# Design review: a helical minibinder against a SnoaL-like domain

Target, a SnoaL-like domain-containing protein from Actinomycetes: MTEIAERLDAYVRFWNTGTEHEQRACAEAAFTDGVEYRAQIGVLGGTQALIDFRNQFAAHMGPVALRLREQPQIHHGRARLRWEILTGDGAETSFATGTDVLHLEEDGRISSVTVFLDRAPEGFDPAAHD

Starting binder, 90 residues: MFERFLRRLRRLSKSERRAVYFQIWLTLFLSKYEIKDRVRRRFAGRSGGGSSRSSARRPRSAADAERLIDAAFDAIDRILRRFFREIARQ

Predicted complex (target, then binder):
Amino acid sequence: MTEIAERLDAYVRFWNTGTEHEQRACAEAAFTDGVEYRAQIGVLGGTQALIDFRNQFAAHMGPVALRLREQPQIHHGRARLRWEILTGDGAETSFATGTDVLHLEEDGRISSVTVFLDRAPEGFDPAAHD
Amino acid sequence: MFERFLRRLRRLSKSERRAVYFQIWLTLFLSKYEIKDRVRRRFAGRSGGGSSRSSARRPRSAADAERLIDAAFDAIDRILRRFFREIARQ
């Protein structure tokens, strides 16, 4: 139905696909070319940086999956996603939960993602990072 | 000493060691990203310069510099992964 719903689906699939070809297709569908990904730990710019981050995270921490904890809330060019990241074999171990606030362009593509951790990984201190 | 660091890691739970590993890797990733970004900006500032000098025989390009940076960090990543795999074997 909505182009925004398709963009958000591509955003979730971006995290959940294992092939770089599919990752690139999902990123193109979800993000603007100049997308900024802003977390307390740092800021990444552009879709290639996000692909690199996702794949190196999986290489070091094990297979990754992202699932939404509730329906996205969308209004006035913004979306709120509440998510959980799972890792390990079968993506069965909860790693973190958080909330993304997305800025959506006229065509629904995501131009920025602002990330807030709701539950950080055990032992990780995002405020101490840099 | 490396032995003191190892003893500290062995006292941590499996989850806490994963968090230490994640934090070290994340610091390296962000450092690499920032270094490569600076390199790209430096070469972008130069790319429109000396037209005849910048033709077919340009010295190092941004892509060449990024390849070297990637190779260095790949080596560090391999050492880091091997180290934490060996710790986890206990």
């Amino acid at each position: 139905m909505t182009e925004i719903a398709e963009r958000l689906d591509a955003y979730v699939r971006f995290w959940n696909t294992g092939t770089e070809h599919e990752q690139r297709a999902c990123a193109e569908a979800a993000f603007t070319d100049g997308v900024e990904y802003r977390a307390q730990i740092g800021v990444l710019g552009g879709t290639q940086a996000l692909i690199d981050f996702r794949n190196q995270f999986a290489a070091h921490m094990g297979p990754v999956a992202l699932r939404l904890r509730e329906q996205p809330q969308i209004h006035h060019g913004r979306a709120r996603l509440r998510w959980e990241i799972l890792t390990g074999d079968g993506a069965e171990t909860s790693f973190a939960t958080g909330t993304d606030v997305l800025h959506l362009e006229e065509d629904g593509r995501i131009s920025s993602v602002t990330v807030f951790l709701d539950r950080a990984p055990e032992g990780f201190d995002p405020a101490a990072h840099d | 000493m490396f032995e003191r660091f190892l003893r500290r890691l062995r006292r941590l739970s499996k989850s806490e060691r994963r968090a230490v590993y994640f934090q070290i890797w994340l610091t390296l990733f962000l450092s690499k990203y920032e270094i490569k970004d600076r390199v790209r900006r430096r070469f972008a500032g130069r790319s429109g310069g000396g037209s005849s000098r910048s033709s077919a025989r340009r010295p190092r390009s941004a892509a060449d510099a990024e390849r070297l940076i990637d190779a260095a960090f790949d080596a560090i990543d391999r050492i880091l992964r091997r180290f934490f795999r060996e710790i986890a074997r206990q």

The site comprised a target helix carrying F53, Q56, F57, H60 and M61, the stretch from I41 to G45, strand residue F95, and the loop from P121 to F124. The binder laid its second helix across this surface, while its third reached target H60. All structures and binding outcomes here were computed from models, not measured.

Each trial made substitutions in the running best, initially the starting binder, and they were carried forward only where stated.

## The face of helix 2

Trial 1 made F22I/D77H. Binder F22 had packed against target F57, M61, F95 and F124, and binder D77 against H60. Computed binding went down sharply. I22 kept F57 and M61 and touched H60, but lost F95 and F124, while H77 gained a hydrogen bond to H60. Isoleucine was probably too short to span the aromatic cluster, though neither substitution was tested alone.

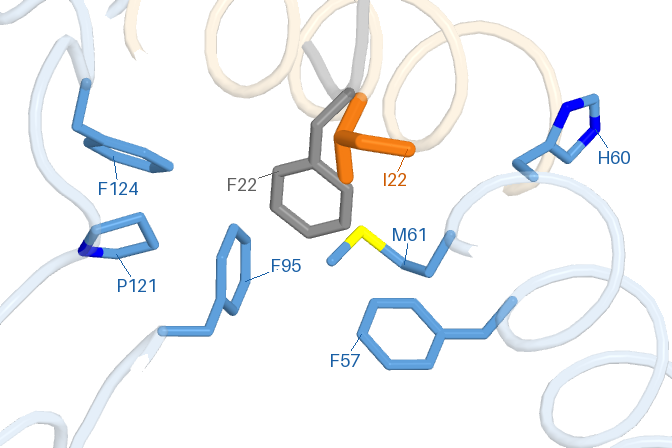
F22I beside target F57, M61, F95 and F124, with the old side chain gray, the new one orange and target residues blue. In every panel, a dashed line is a polar contact in that particular model; some don't hold up in repeat predictions, and the text doesn't count them.

In trial 2, Y21R/Q23E replaced a tyrosine hydrogen-bonded to target H60 and a glutamine resting on target F124. The pair was predicted to improve binding and became the running best. R21 preserved the H60 bond, whereas E23 only grazed F124. Elsewhere, binder W25 gained a hydrogen bond to target Q56, and binder D77 one to H60. The benefit may have come from these indirect adjustments.

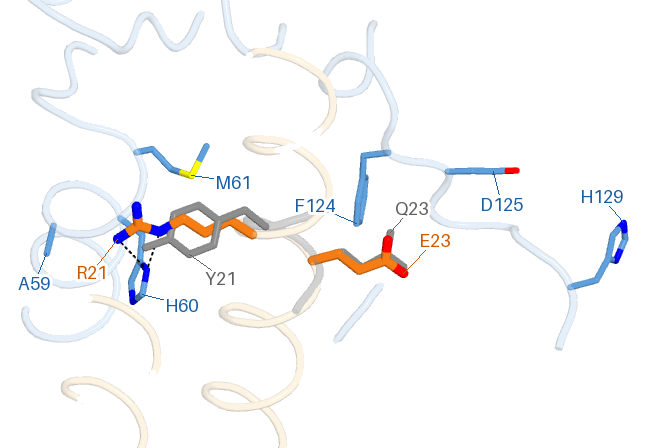
Y21R/Q23E with target H60, M61, F124 and H129.

Trial 3 introduced A19K/F29A. Binder A19 had sat against target G123, and binder F29 against L44, D52, F53 and Q56. The change was predicted to be strongly deleterious. K19 formed a salt bridge with target E122, but A29 had no lasting contact. An exposed charge pair would be unlikely to repay the loss of a well-packed ring.

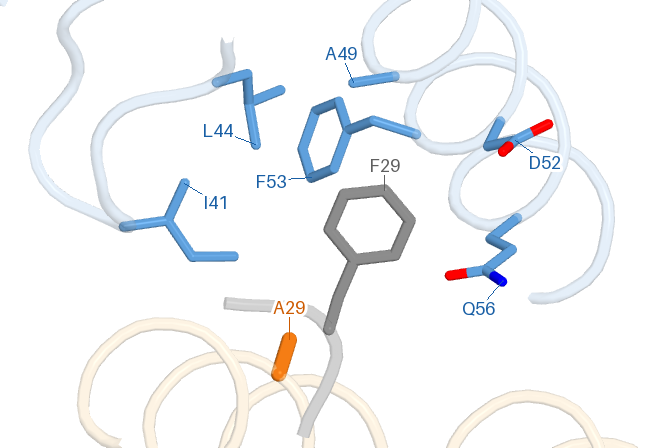
F29A with target L44, D52, F53 and Q56.

## Along the target helix

Trial 4 tested W25Y/L80Y. Binder W25 had covered target F53, Q56, F57 and H60, and binder L80 had touched H60. The pair was expected to reduce affinity greatly. Y25 kept all four neighbors and exchanged the Q56 hydrogen bond for bonds to the F53 and F57 backbone. Y80 made no consistent contact, and binder R21 lost its bond to H60. Burying a hydroxyl may have been costly, but the contacts did not clearly explain so large a drop.

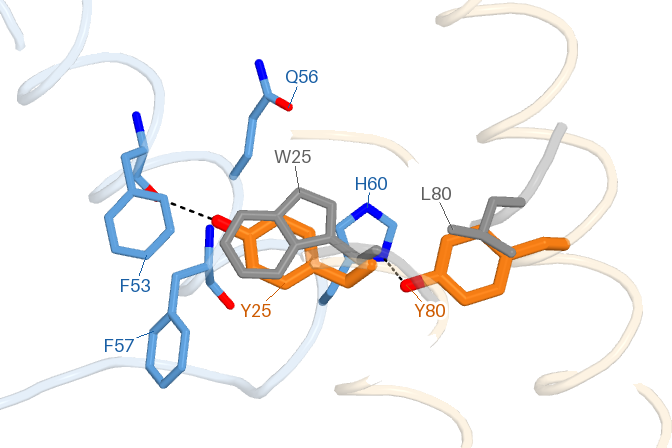
W25Y/L80Y with target F53, Q56, F57 and H60.

F29M/L30V followed in trial 5, changing the ring beside target L44 and F53 and a leucine on target I41 and G42. It was predicted to impair binding severely. The binder shifted, with M29 merely brushing I41 and Q56 and V30 retaining only I41. Flexible methionine apparently could not replace the flat ring, and the shorter valine may have added to the loss.

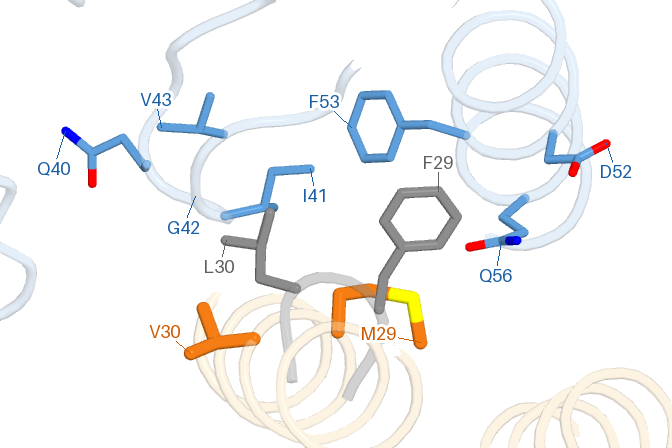
F29M/L30V with target I41, G42, F53 and Q56.

Trial 6 combined R21K/W25F/K32R/R81I. Binder R21, W25 and R81 had all contacted target H60, W25 also covering F53, Q56 and F57, while K32 had no regular partner. Computed binding went up, and this became the running best. F25 kept tryptophan's packing partners without its hydrogen bond, I81 lay on target A59 and H60, K21 moved to M61, and R32 skimmed Q56. Better nonpolar packing along the target helix was a plausible cause, but no single substitution could be credited.

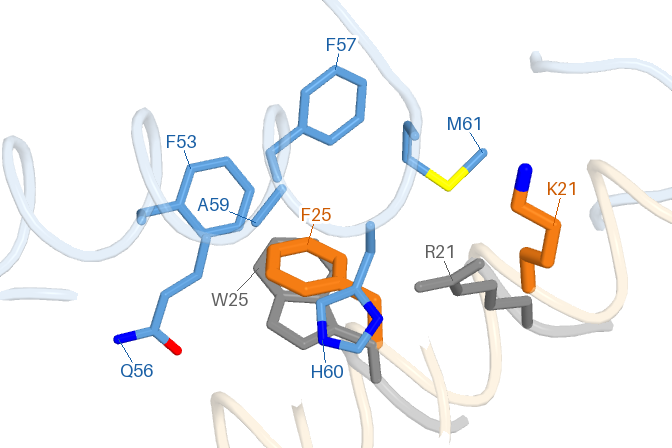
W25F and R21K with target F53, Q56, F57, H60 and M61.

## Around target H60, M61 and F95

Trial 7 made K21R/L80Y, where the lysine had rested on target M61 and the leucine had scarcely reached H60. This was predicted to be neutral, leaving the running best unchanged. R21 kept M61 and added a hydrogen bond to the H60 backbone, while Y80 stayed marginal. Tolerance of Y80 here suggested that W25Y had caused the loss in trial 4, although the backgrounds differed.

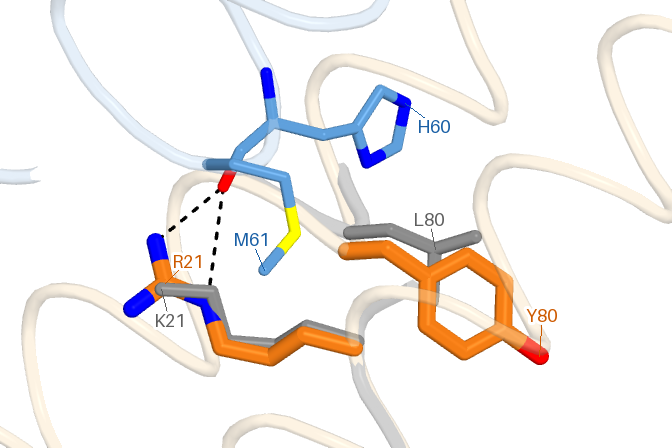
K21R/L80Y with target H60 and M61.

In trial 8, M1G/R18T altered a terminal residue with no stable target contact and an arginine lying on target M61 and F95. Computed binding was essentially unchanged, and the pair was not kept. G1 remained uninvolved and T18 touched only F95, so a long, charged side chain seemed dispensable at position 18.

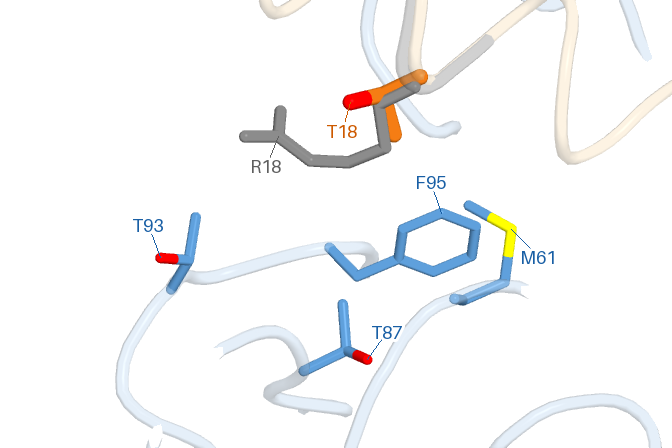
R18T with target M61, T87, T93 and F95.

Trial 9 brought E23Q/F25L. Binder E23 had by then been packing on target F124 and hydrogen-bonding to H129, and binder F25 had spanned target F53 to H60. The pair was predicted to be damaging. Q23 lost the hydrogen bond and made only glancing contacts, while L25 gained M61 but gave up F53. Both the weaker polar pairing and the missing ring could have contributed.

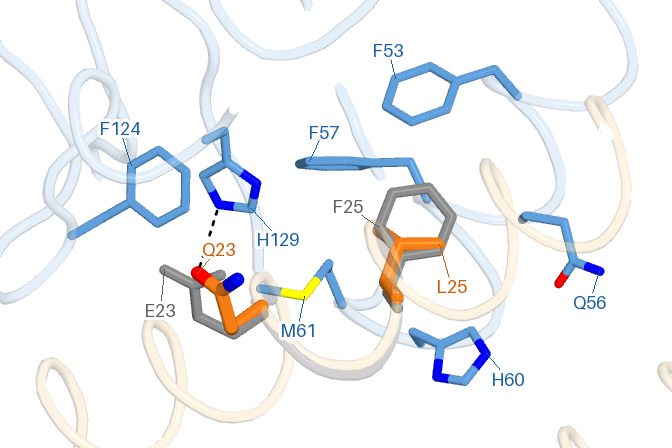
F25L/E23Q with target F53, F57, H60, F124 and H129.

## The aromatic cluster and its rim

Trial 10 applied A19F/F22W/E23R/F29E. In order, the old residues had touched target G123, the cluster around F57 and F95, F124 and H129, and the L44/F53 patch. The set was expected to reduce affinity drastically. No reliable binding pose emerged, so new contacts could not be assigned. Crowding at positions 19 and 22, charge reversal at 23 and a buried acid at 29 were all possible causes.

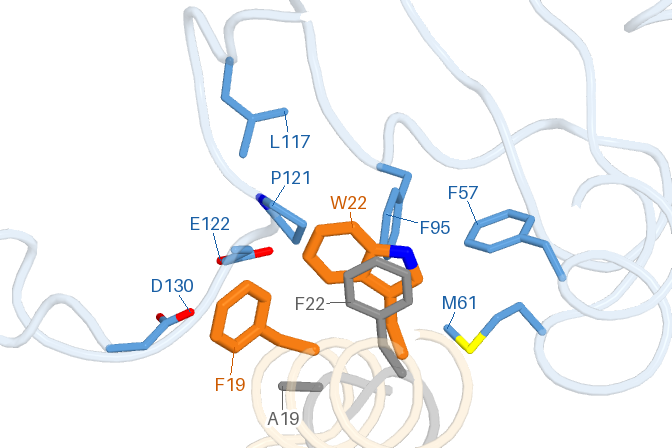
F22W and A19F with target F57, M61, F95, P121 and E122.

Trial 11 made R18N/I81M, replacing the arginine on target M61 and F95 and the isoleucine on target A59 and H60. Computed binding fell. N18 held only M61, while M81 kept both of isoleucine's partners. Since threonine had retained F95 and been tolerated, losing that contact may have mattered, as may methionine's greater flexibility.

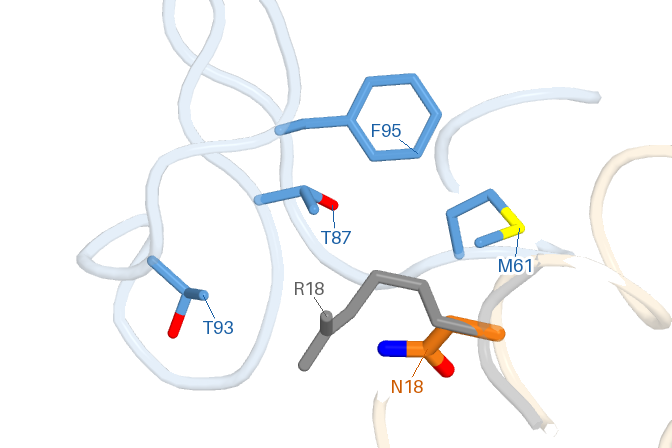
R18N with target M61, T87, T93 and F95.

Trial 12 tested F22L/L26V/R32S/D77L. Binder F22 had filled the aromatic cluster, L26 had joined target I41, F53 and F124, R32 had brushed Q56, and D77 had hydrogen-bonded to H60. These substitutions were predicted to be highly damaging. L22 kept the same neighbors, but V26 reached only I41, S32 lost contact and L77 gave up the hydrogen bond. Binder I81 also left the target. Smaller side chains probably loosened the core even where their partners persisted.

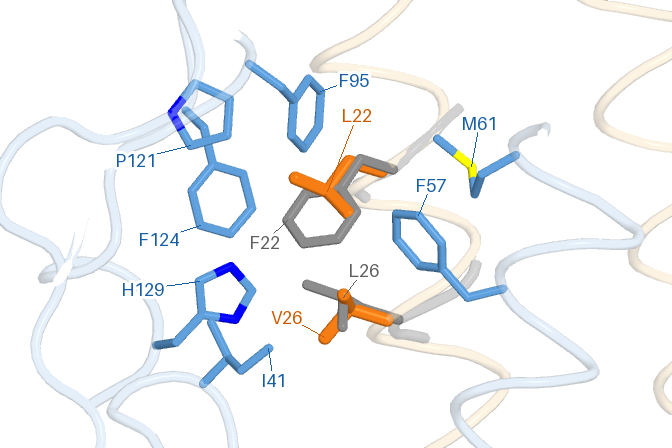
F22L/L26V with target I41, F57, M61, F95 and F124.

## The two ends of the groove

In trial 13, S15D/K21R/E23I/Y33H changed binder residues touching target E122, M61, F124/H129 and L44/A49, respectively, with Y33 also hydrogen-bonded to the target G45 backbone. The result was predicted to impair binding heavily. H33 kept only L44, I23 lost the H129 bond, and D15 put an acid beside E122. R21 behaved as in trial 7, making lost hydrogen bonds and charge repulsion the likelier explanations.

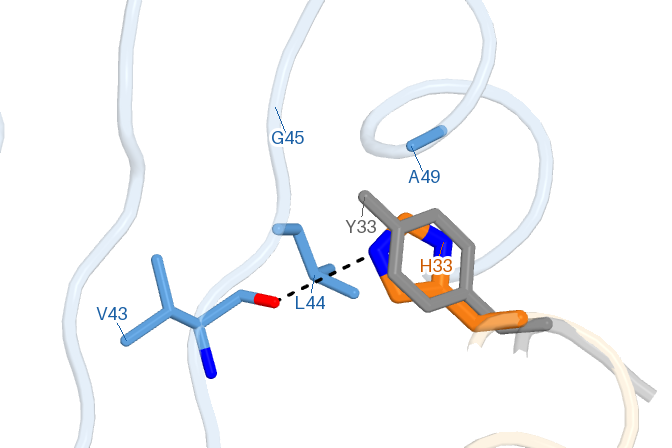
Y33H with target V43, L44, G45 and A49.

Trial 14 made F22L/E23M/F25L/Y33L, replacing rings that had packed on target F95, F53 and L44, among others, and the glutamate bonded to H129. Computed binding dropped steeply. The model could not place the binder with confidence. Removing three aromatic side chains together probably left too little surface complementary to the groove.

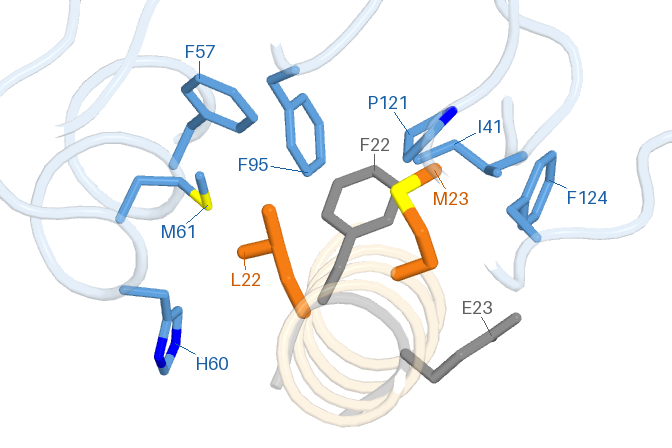
F22L and E23M with target I41, F57, M61, F95 and F124.

Trial 15 introduced R18Q/F22K. Both old residues had contacted target M61 and F95, and F22 also F57, P121 and F124. The pair was predicted to be deleterious. The binder adopted another pose, in which Q18 had no steady partner and K22 touched only M61. The cost of burying lysine among aromatic rings may have driven the move.

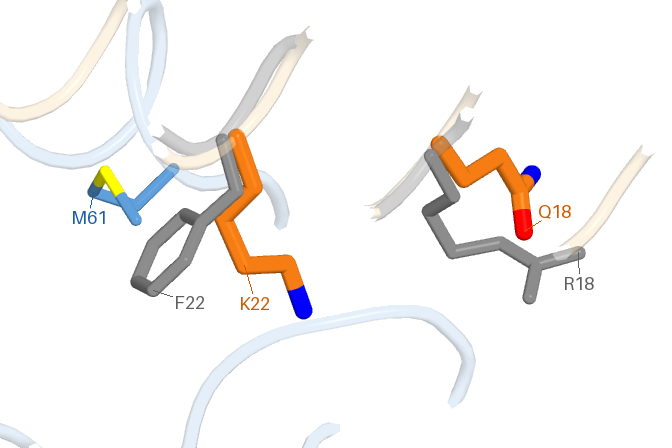
F22K/R18Q with target M61, the old binder overlaid on the new pose.

Trial 16 tested F29D/R32L, exchanging the ring on target L44, D52, F53 and Q56 and the arginine grazing Q56. A large reduction in affinity was predicted, and no dependable pose was found. Aspartate would both remove nonpolar packing and bring a negative charge near target D52.

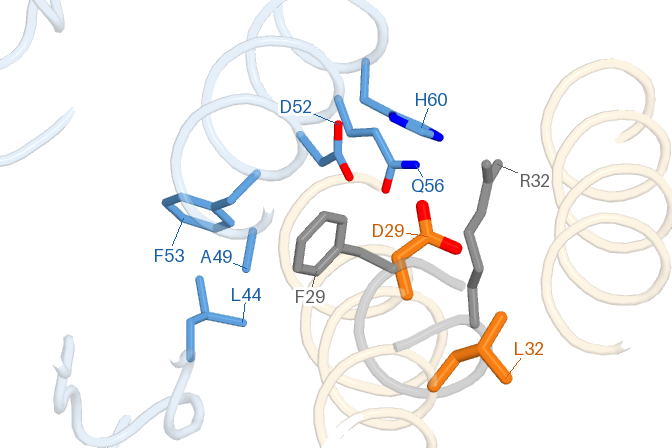
F29D/R32L with target L44, D52, F53 and Q56.

## What the target asks of a binder

The best design came from trial 6 and carried Y21K/Q23E/W25F/K32R/R81I relative to the start. It had a confidently modelled interface and better predicted binding.

Its sequence: MFERFLRRLRRLSKSERRAVKFEIFLTLFLSRYEIKDRVRRRFAGRSGGGSSRSSARRPRSAADAERLIDAAFDAIDRILIRFFREIARQ

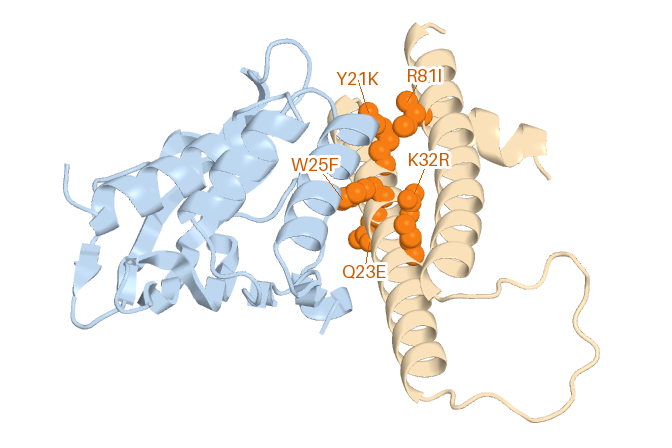
The final complex, with the target pale blue, the binder pale orange and side chains that differ from the start as orange spheres.

The predictions favored a nonpolar, largely aromatic stripe on binder helix 2. F22 spanned target F57, M61, F95 and F124, and F25 or W25 covered F53 through H60. L26 linked I41 with F53 and F124, F29 sat on L44 and F53, and Y33 reached the G45 backbone. Every trial replacing F22 or F29 lowered computed binding, though each also changed something else.

At the rim, the favored design placed binder E23 against target H129, and binder D77 and I81 against H60. Position 21 accepted lysine or arginine, position 18 arginine or threonine, and positions 1 and 80 appeared permissive. The predictions argued against shrinking or charging the central stripe, against tyrosine at 25, and probably against an acid facing target E122 or D52. Added polar contacts did not rescue designs that lost central packing.